Researcher: The target is a YopX protein domain-containing protein from Chryseobacterium.

Target sequence: MDDLYRYEDFQVGTKVFLDHEYGIIVNVKFHENSTVVRWDTSLENDFEDWSGMWGSFVQIGGHIIDPNYRFKYINDDGTLKDF

Starting minibinder: SIAEYQEQIEALKRQIREMLDNFESDDGDIMAELRELAERWFAGEIPDAEKVRLLRSLLERASPATHGHVLDVLLLLQLITRNERRIELERAEQ

Predicted structure:
Amino acid sequence: MDDLYRYEDFQVGTKVFLDHEYGIIVNVKFHENSTVVRWDTSLENDFEDWSGMWGSFVQIGGHIIDPNYRFKYINDDGTLKDF
Amino acid sequence: SIAEYQEQIEALKRQIREMLDNFESDDGDIMAELRELAERWFAGEIPDAEKVRLLRSLLERASPATHGHVLDVLLLLQLITRNERRIELERAEQ
């Protein structure tokens, strides 16, 4: 089954949505060449690794959203906002 | 709610065990590894940093006929982790 997205569409800086949650794809130090989702939450380290499984991510309803979407808790580099 | 997430986790565990019991595969070594990985995952014995590495290792070594079975189980394991994360979020917000 061809998806609406290609694997290369899920790159660092891409904003995504899954099951009522918004996030952005970032790199993390503990996984070489890993791209993880940093979810827009107040937790210090709210990451979820979908590397190698982006097809499955889309299969359960995940999708790419408007790059101008404004997060509540995080900056566009995945770090927590200053308050 | 936390109770709803916990019920989903238990349902996912049952589904995974049923799938593993019913898969027919010519790659018995991979299926045995997948079953052991799943039980360690259920028990919380796999550090988050290792989960992706172990998943990739299984997917790369699985035969073409077994690859879909591995992907199906790995997706459900990821859903368990998502529910555990949601419980953590709810507890932090209380």

All structures and binding effects here come from computation, not measurement.

What does L79D do to the binder?

Modeller: Predicted affinity is far lower. L79, on helix 4, only grazes the target's I60, yet with aspartate there the binder cannot be placed reliably. So slight a contact doesn't explain the loss, though a charge beside a hydrophobic surface may be costly.

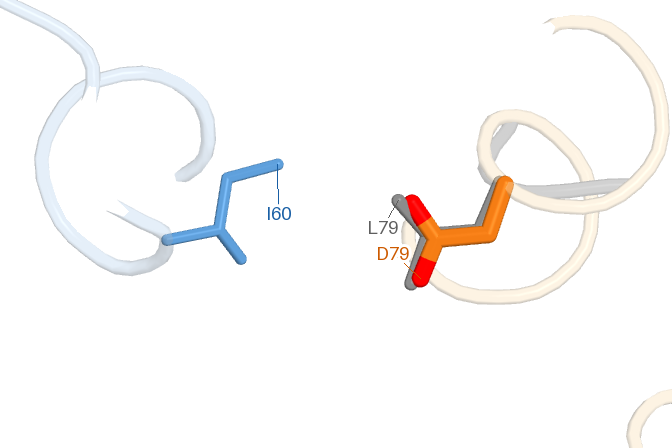
L79D laid onto the parent's pose, with the old side chain in gray, the new one in orange and target I60 in blue. Only one of the repeated predictions is pictured each time, with dashes for its possible hydrogen bonds; a bond that most other predictions lack is treated as absent in the text.

Researcher: What about R56L together with R86K?

Modeller: The pair is expected to help. On helix 3, R56 hardly reaches the target's S51, whereas leucine rests against both S51 and G52. On helix 4, R86 forms salt bridges with target D19 and E21, which lysine only brushes. The new packing plausibly drives the gain, but neither substitution is tested alone. This variant becomes the parent.

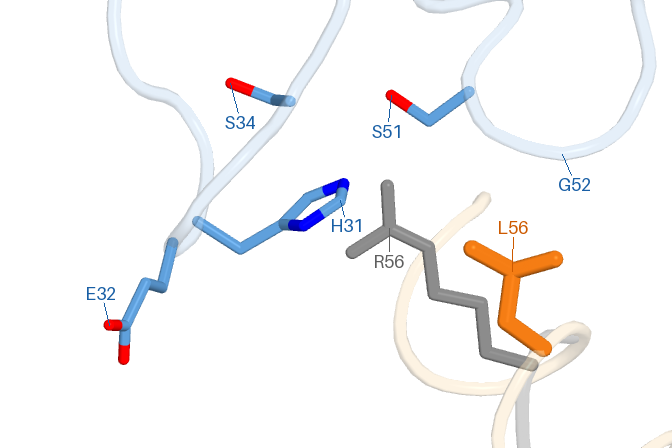
R56L with target H31, S51 and G52.

Researcher: How do L75R and L79E fare together?

Modeller: They come out far behind in the prediction. L75, on helix 4, nestles against target W50, S56 and I60, while arginine keeps only a glancing touch on I60. Glutamate at 79 loses that position's faint contact with I60. Two charges probably suit this largely hydrophobic patch poorly, though their effects can't be separated.

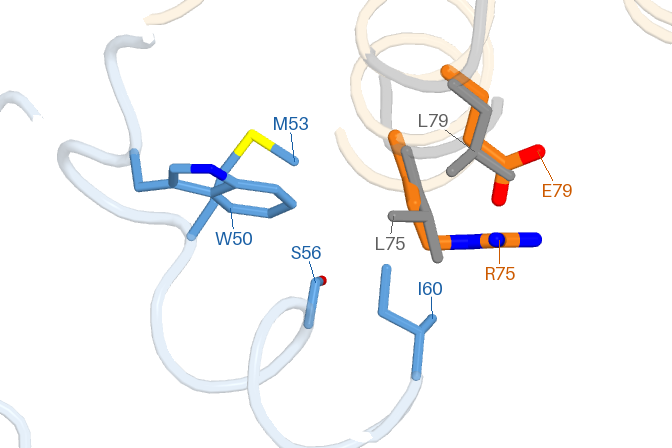
L75R and L79E with target W50, M53, S56 and I60.

Researcher: And A49W, on helix 3?

Modeller: It is predicted to be harmless, with no real gain. Alanine already lies against F30 in a target loop, and tryptophan does the same. The large ring finds no additional partner, and the parent keeps alanine.

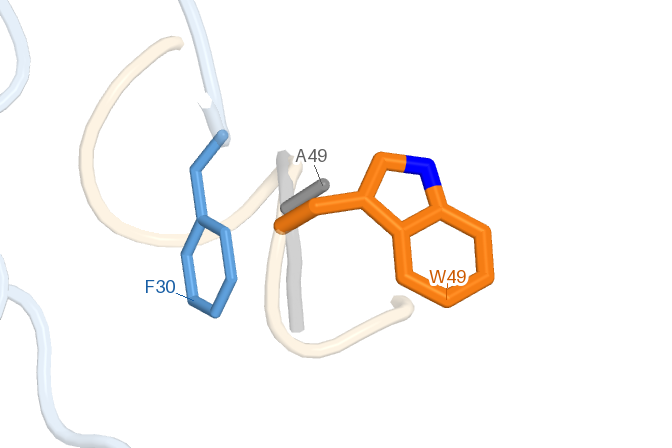
A49W beside target F30.

Researcher: What happens with R85Y?

Modeller: That is expected to hurt badly. R85, on helix 4, makes salt bridges to target E21 and D46 and leans on W39. The tyrosine variant has no dependable docked arrangement, so its contacts are unknown. Losing the positive charge between two acidic residues is a likely cause.

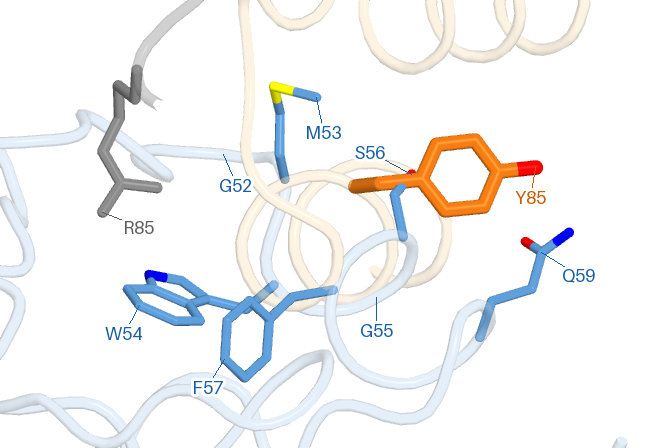
R85Y laid onto the parent's pose, with target M53, W54, S56 and F57.

Researcher: What does R82G do, a turn earlier on that helix?

Modeller: It is predicted to be very harmful. R82 pairs with the charges of target E21 and E48 and packs against L18 and E48. Glycine leaves only a trace of contact with E48. The binder's R85 now leans on E48, but its L75 loses target S56. Removing the side chain presumably costs both charge pairing and packing, and glycine may also weaken the helix.

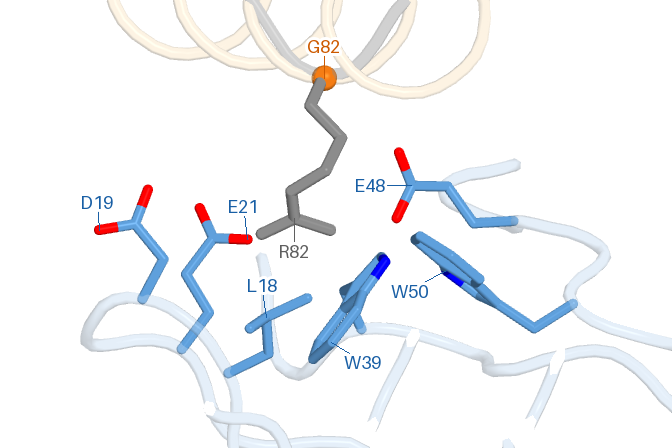
R82G with target L18, E21 and E48.

Researcher: And R85W?

Modeller: Predicted affinity is much lower. As with tyrosine, no reliable pose emerges. Tryptophan could in principle pack against the target's W39, but it cannot replace arginine's salt bridges to E21 and D46, which suggests that bulk alone won't serve here.

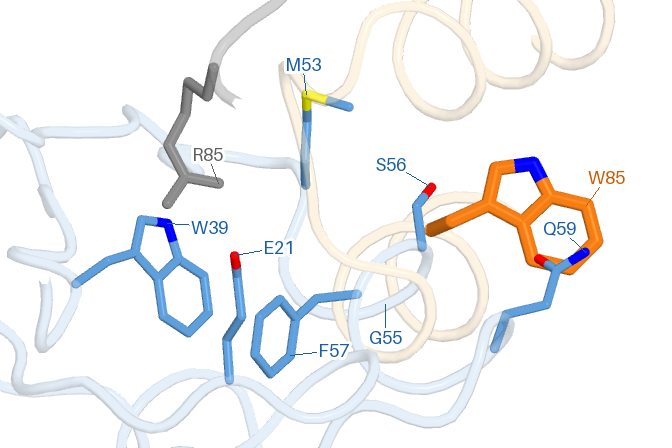
R85W laid onto the parent's pose, with target E21, W39, M53 and S56.

Researcher: How does Q78Y compare with the parent?

Modeller: It falls far behind in the prediction. Q78, on helix 4, hydrogen-bonds to the backbone of target D49 and sits against W50 and M53. Tyrosine retains the bond and the W50 contact, trading M53 for E48. That hardly explains so large a drop, though the rigid ring may fit poorly.

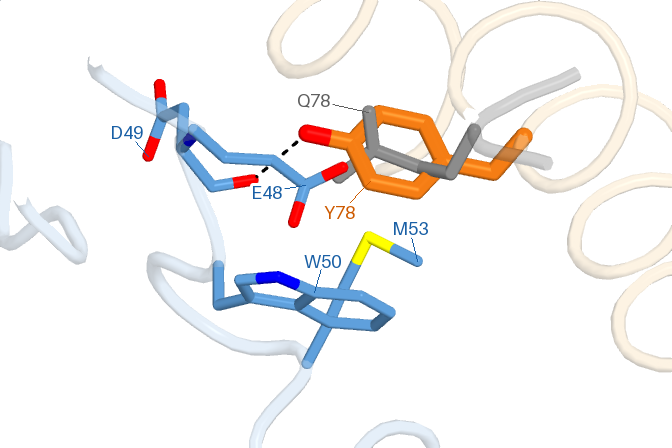
Q78Y with target E48, D49, W50 and M53.

Researcher: What about reversing a charge with R17E?

Modeller: Predicted affinity is essentially unchanged. Position 17 is on helix 1, and neither side chain makes lasting contact with the target, so its charge seems to matter little. The parent keeps R17.

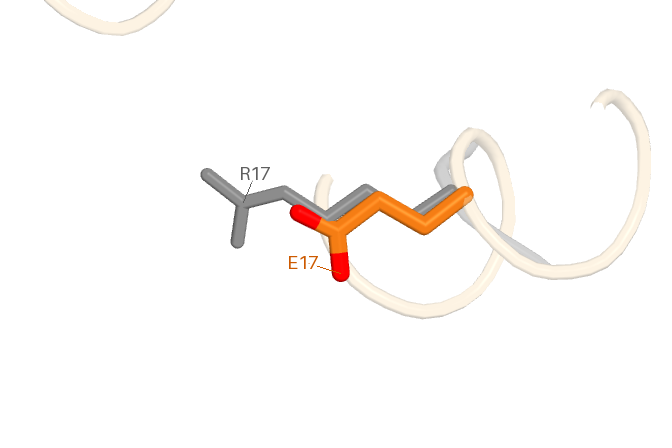
R17E, with no target residue near enough to draw.

Researcher: And R85K combined with L89H?

Modeller: The combination is expected to hurt. Lysine stays positive but gives up the salt bridges to target E21 and D46 and the packing on W39, merely skimming D46 and F47. Further along helix 4, L89 rests on target T41 and L43, while histidine holds only L43. The binder's E88 also loses L43. Arginine's reach and broad charged group may matter at 85, but either substitution could contribute.

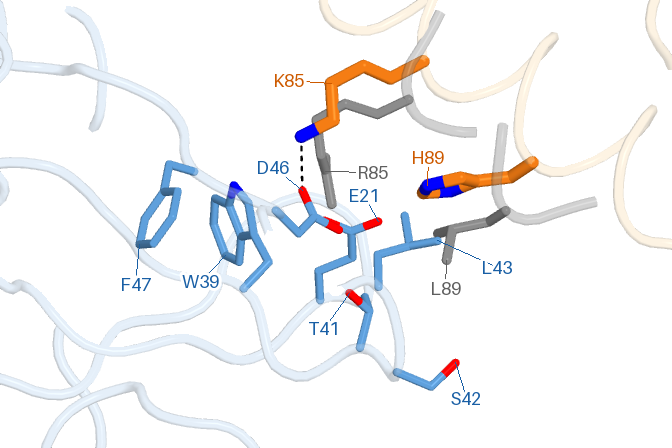
R85K and L89H with target E21, W39, T41, L43 and D46.

Researcher: What does L74A do?

Modeller: It comes out ahead in the prediction. Both leucine and alanine at this helix 4 position pack against the target's M53, so the contacts alone don't show why. Perhaps the smaller side chain lets the helix settle against M53 with less crowding. A74 joins L56 and K86 in the new parent.

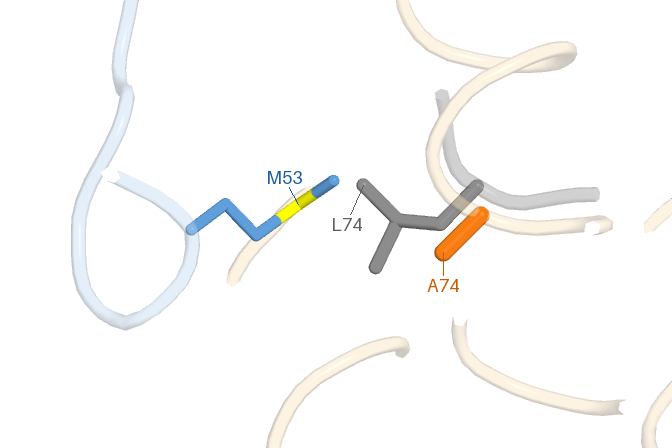
L74A beside target M53.

Researcher: How about L75Y?

Modeller: The substitution is predicted to be strongly harmful. Of leucine's target partners, W50, S56 and I60, tyrosine keeps only I60. Its longer, flat side chain probably can't occupy the space that the branched leucine fills.

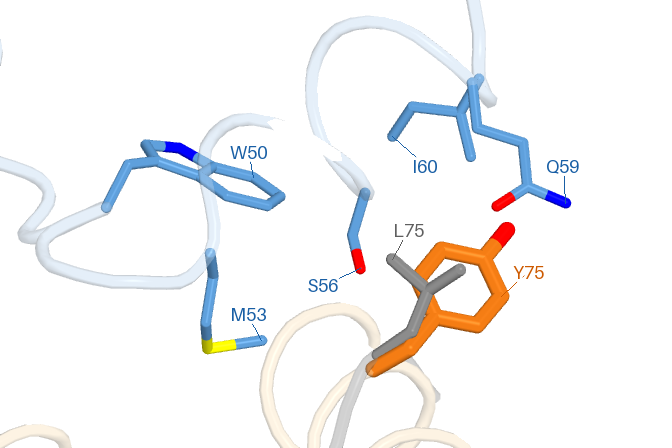
L75Y with target W50, S56 and I60.

Researcher: And K86F?

Modeller: It comes out about level in the prediction. In the current parent, K86 forms a salt bridge with target D19. Phenylalanine loses it and just grazes E21, but the binder's R82 picks up a bridge to D19, which may compensate. Lysine stays.

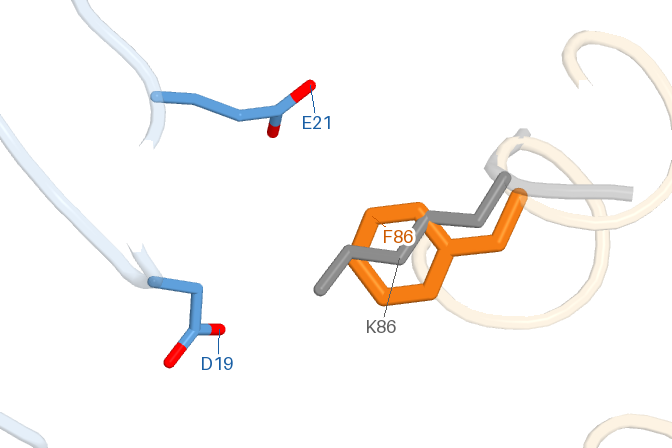
K86F with target D19 and E21.

Researcher: What happens with L89R?

Modeller: It is expected neither to help nor to hurt. Arginine preserves leucine's packing on target T41 and L43 and adds salt bridges to E21 and D46. Meanwhile, binder R85 gains packing and a salt bridge with target E48 but leaves W39, and binder Q78 gains target W50. The new arginine shares acidic partners with R85, so it may mostly redistribute interactions. The parent keeps L89.

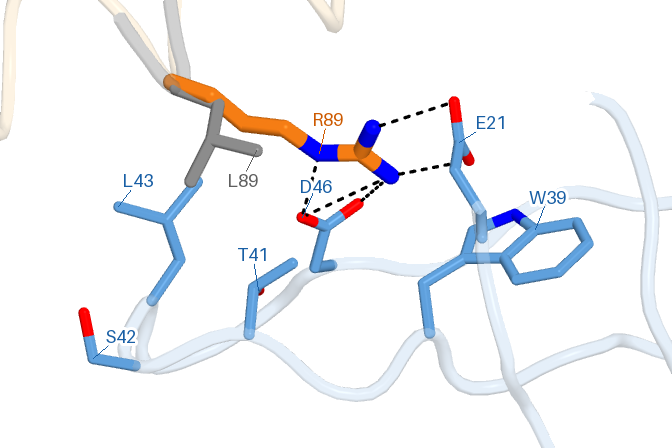
L89R with target E21, T41, L43 and D46.

Researcher: What about A74W?

Modeller: Predicted affinity is far lower. Tryptophan still meets target M53, but the surrounding interface shifts. Binder L56 loses target S51 and G52, and binder L75 swaps W50 for M53. New contacts from binder V52 to target H31 and binder Q78 to target W50 don't make up for it. Since alanine also outranks leucine, bulk at 74 seems to push neighbouring side chains out of place.

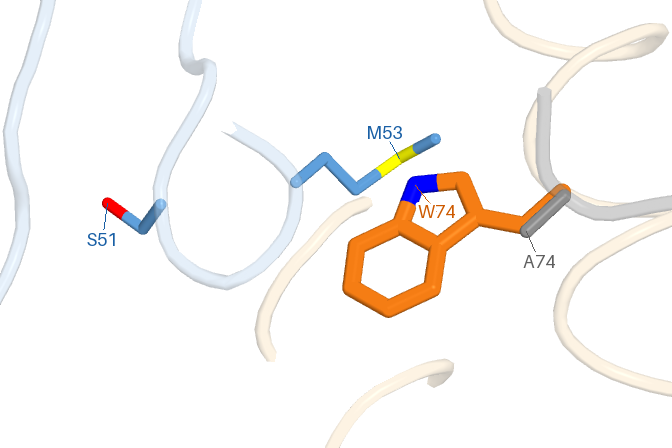
A74W with target S51 and M53.

Researcher: How does Q78M fare?

Modeller: It is predicted to be harmless but offers no advantage. Methionine gives up glutamine's hydrogen bond to the target's D49 backbone, keeps M53 and adds W50, which Q78 doesn't pack against in this parent. Tyrosine keeps the bond and fares much worse, so a flexible fit may count for more than the bond itself. Q78 is retained.

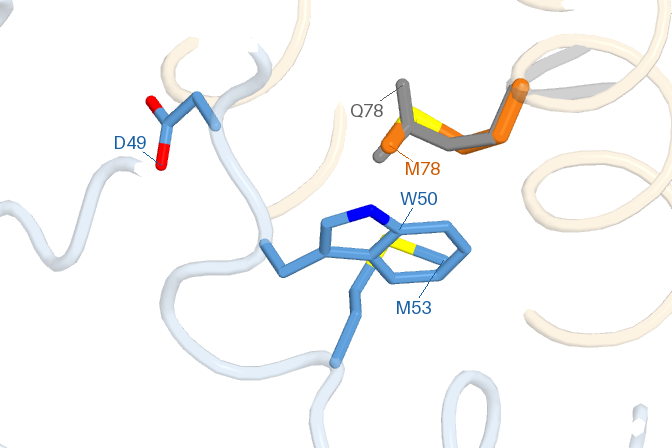
Q78M with target D49, W50 and M53.

Researcher: And L56A?

Modeller: That variant comes out behind in the prediction. Leucine covers S51 and G52 in a target loop, while alanine has no stable contact, probably because it is too short. Binder Q78 gains target W50 without offsetting the loss. This supports a contribution from leucine's own packing.

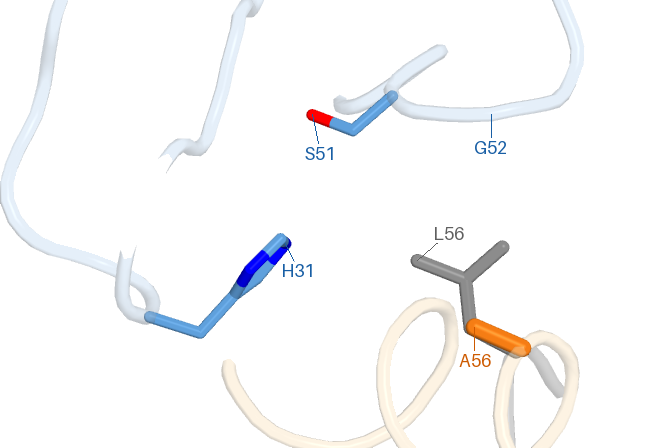
L56A with target H31, S51 and G52.

Researcher: What does E93N do?

Modeller: Predicted affinity stays about the same. E93, near the end of helix 4, has no persistent target partner, and asparagine only brushes the target's S42. The position appears peripheral, and the substitution isn't carried forward.

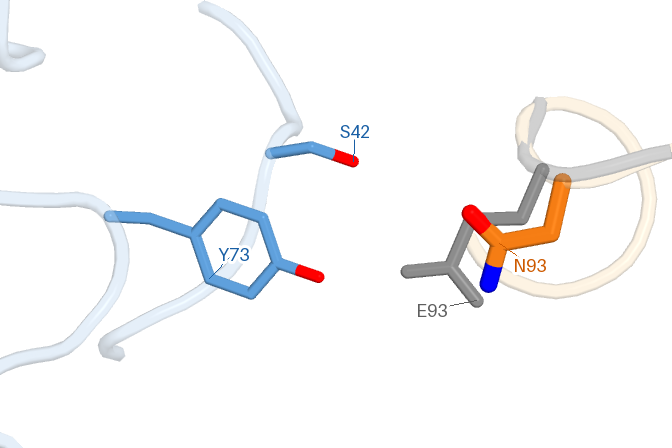
E93N with target S42 and Y73.

Researcher: How about L56F?

Modeller: It is expected to hurt. Phenylalanine keeps leucine's contact with target G52 but loses S51. Being hydrophobic is apparently not enough, and leucine's size and shape seem to match this loop better than either a methyl group or a ring.

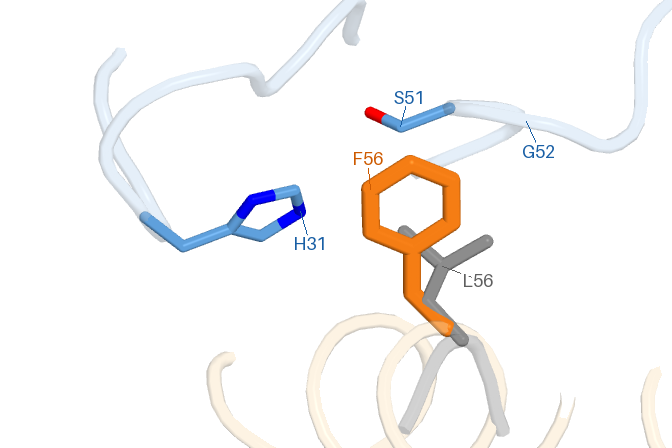
L56F with target H31, S51 and G52.

Researcher: Which design ranks highest overall?

Modeller: The one carrying R56L, L74A and R86K. Its predicted affinity is far higher than that of the start, and its interface is modelled with confidence.

Its sequence: SIAEYQEQIEALKRQIREMLDNFESDDGDIMAELRELAERWFAGEIPDAEKVRLLLSLLERASPATHGHVLDVALLLQLITRNERKIELERAEQ

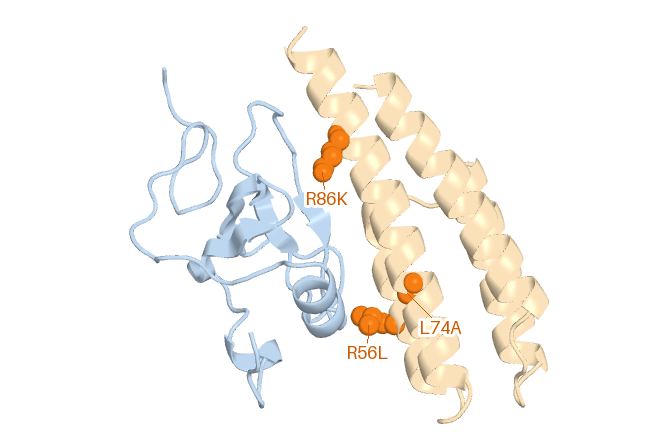
The whole final complex, with the target in pale blue, the binder in pale orange and the side chains that differ from the start as orange spheres.

Researcher: What does this target want from a binder?

Modeller: The predictions favor an interface carried by helix 4, with two kinds of chemistry. Arginines at 82 and 85 meet the target's acidic E21, D46 and E48, while leucine at 75 fits against its W50, S56 and I60. Nearby, position 74 does best with a small alanine against target M53, and 78 takes a flexible glutamine or methionine. Helix 3 adds a leucine at 56 over target S51 and G52.

There is more latitude at binder positions 17, 49, 86, 89 and 93, where the single substitutions tried leave predicted affinity about level, even when they add salt bridges. The predictions argue against giving up either key arginine, placing aromatic rings at 56, 74, 75, 78 or 85, shrinking 56 to alanine, and introducing charge around 75 and 79, including a lone aspartate at 79.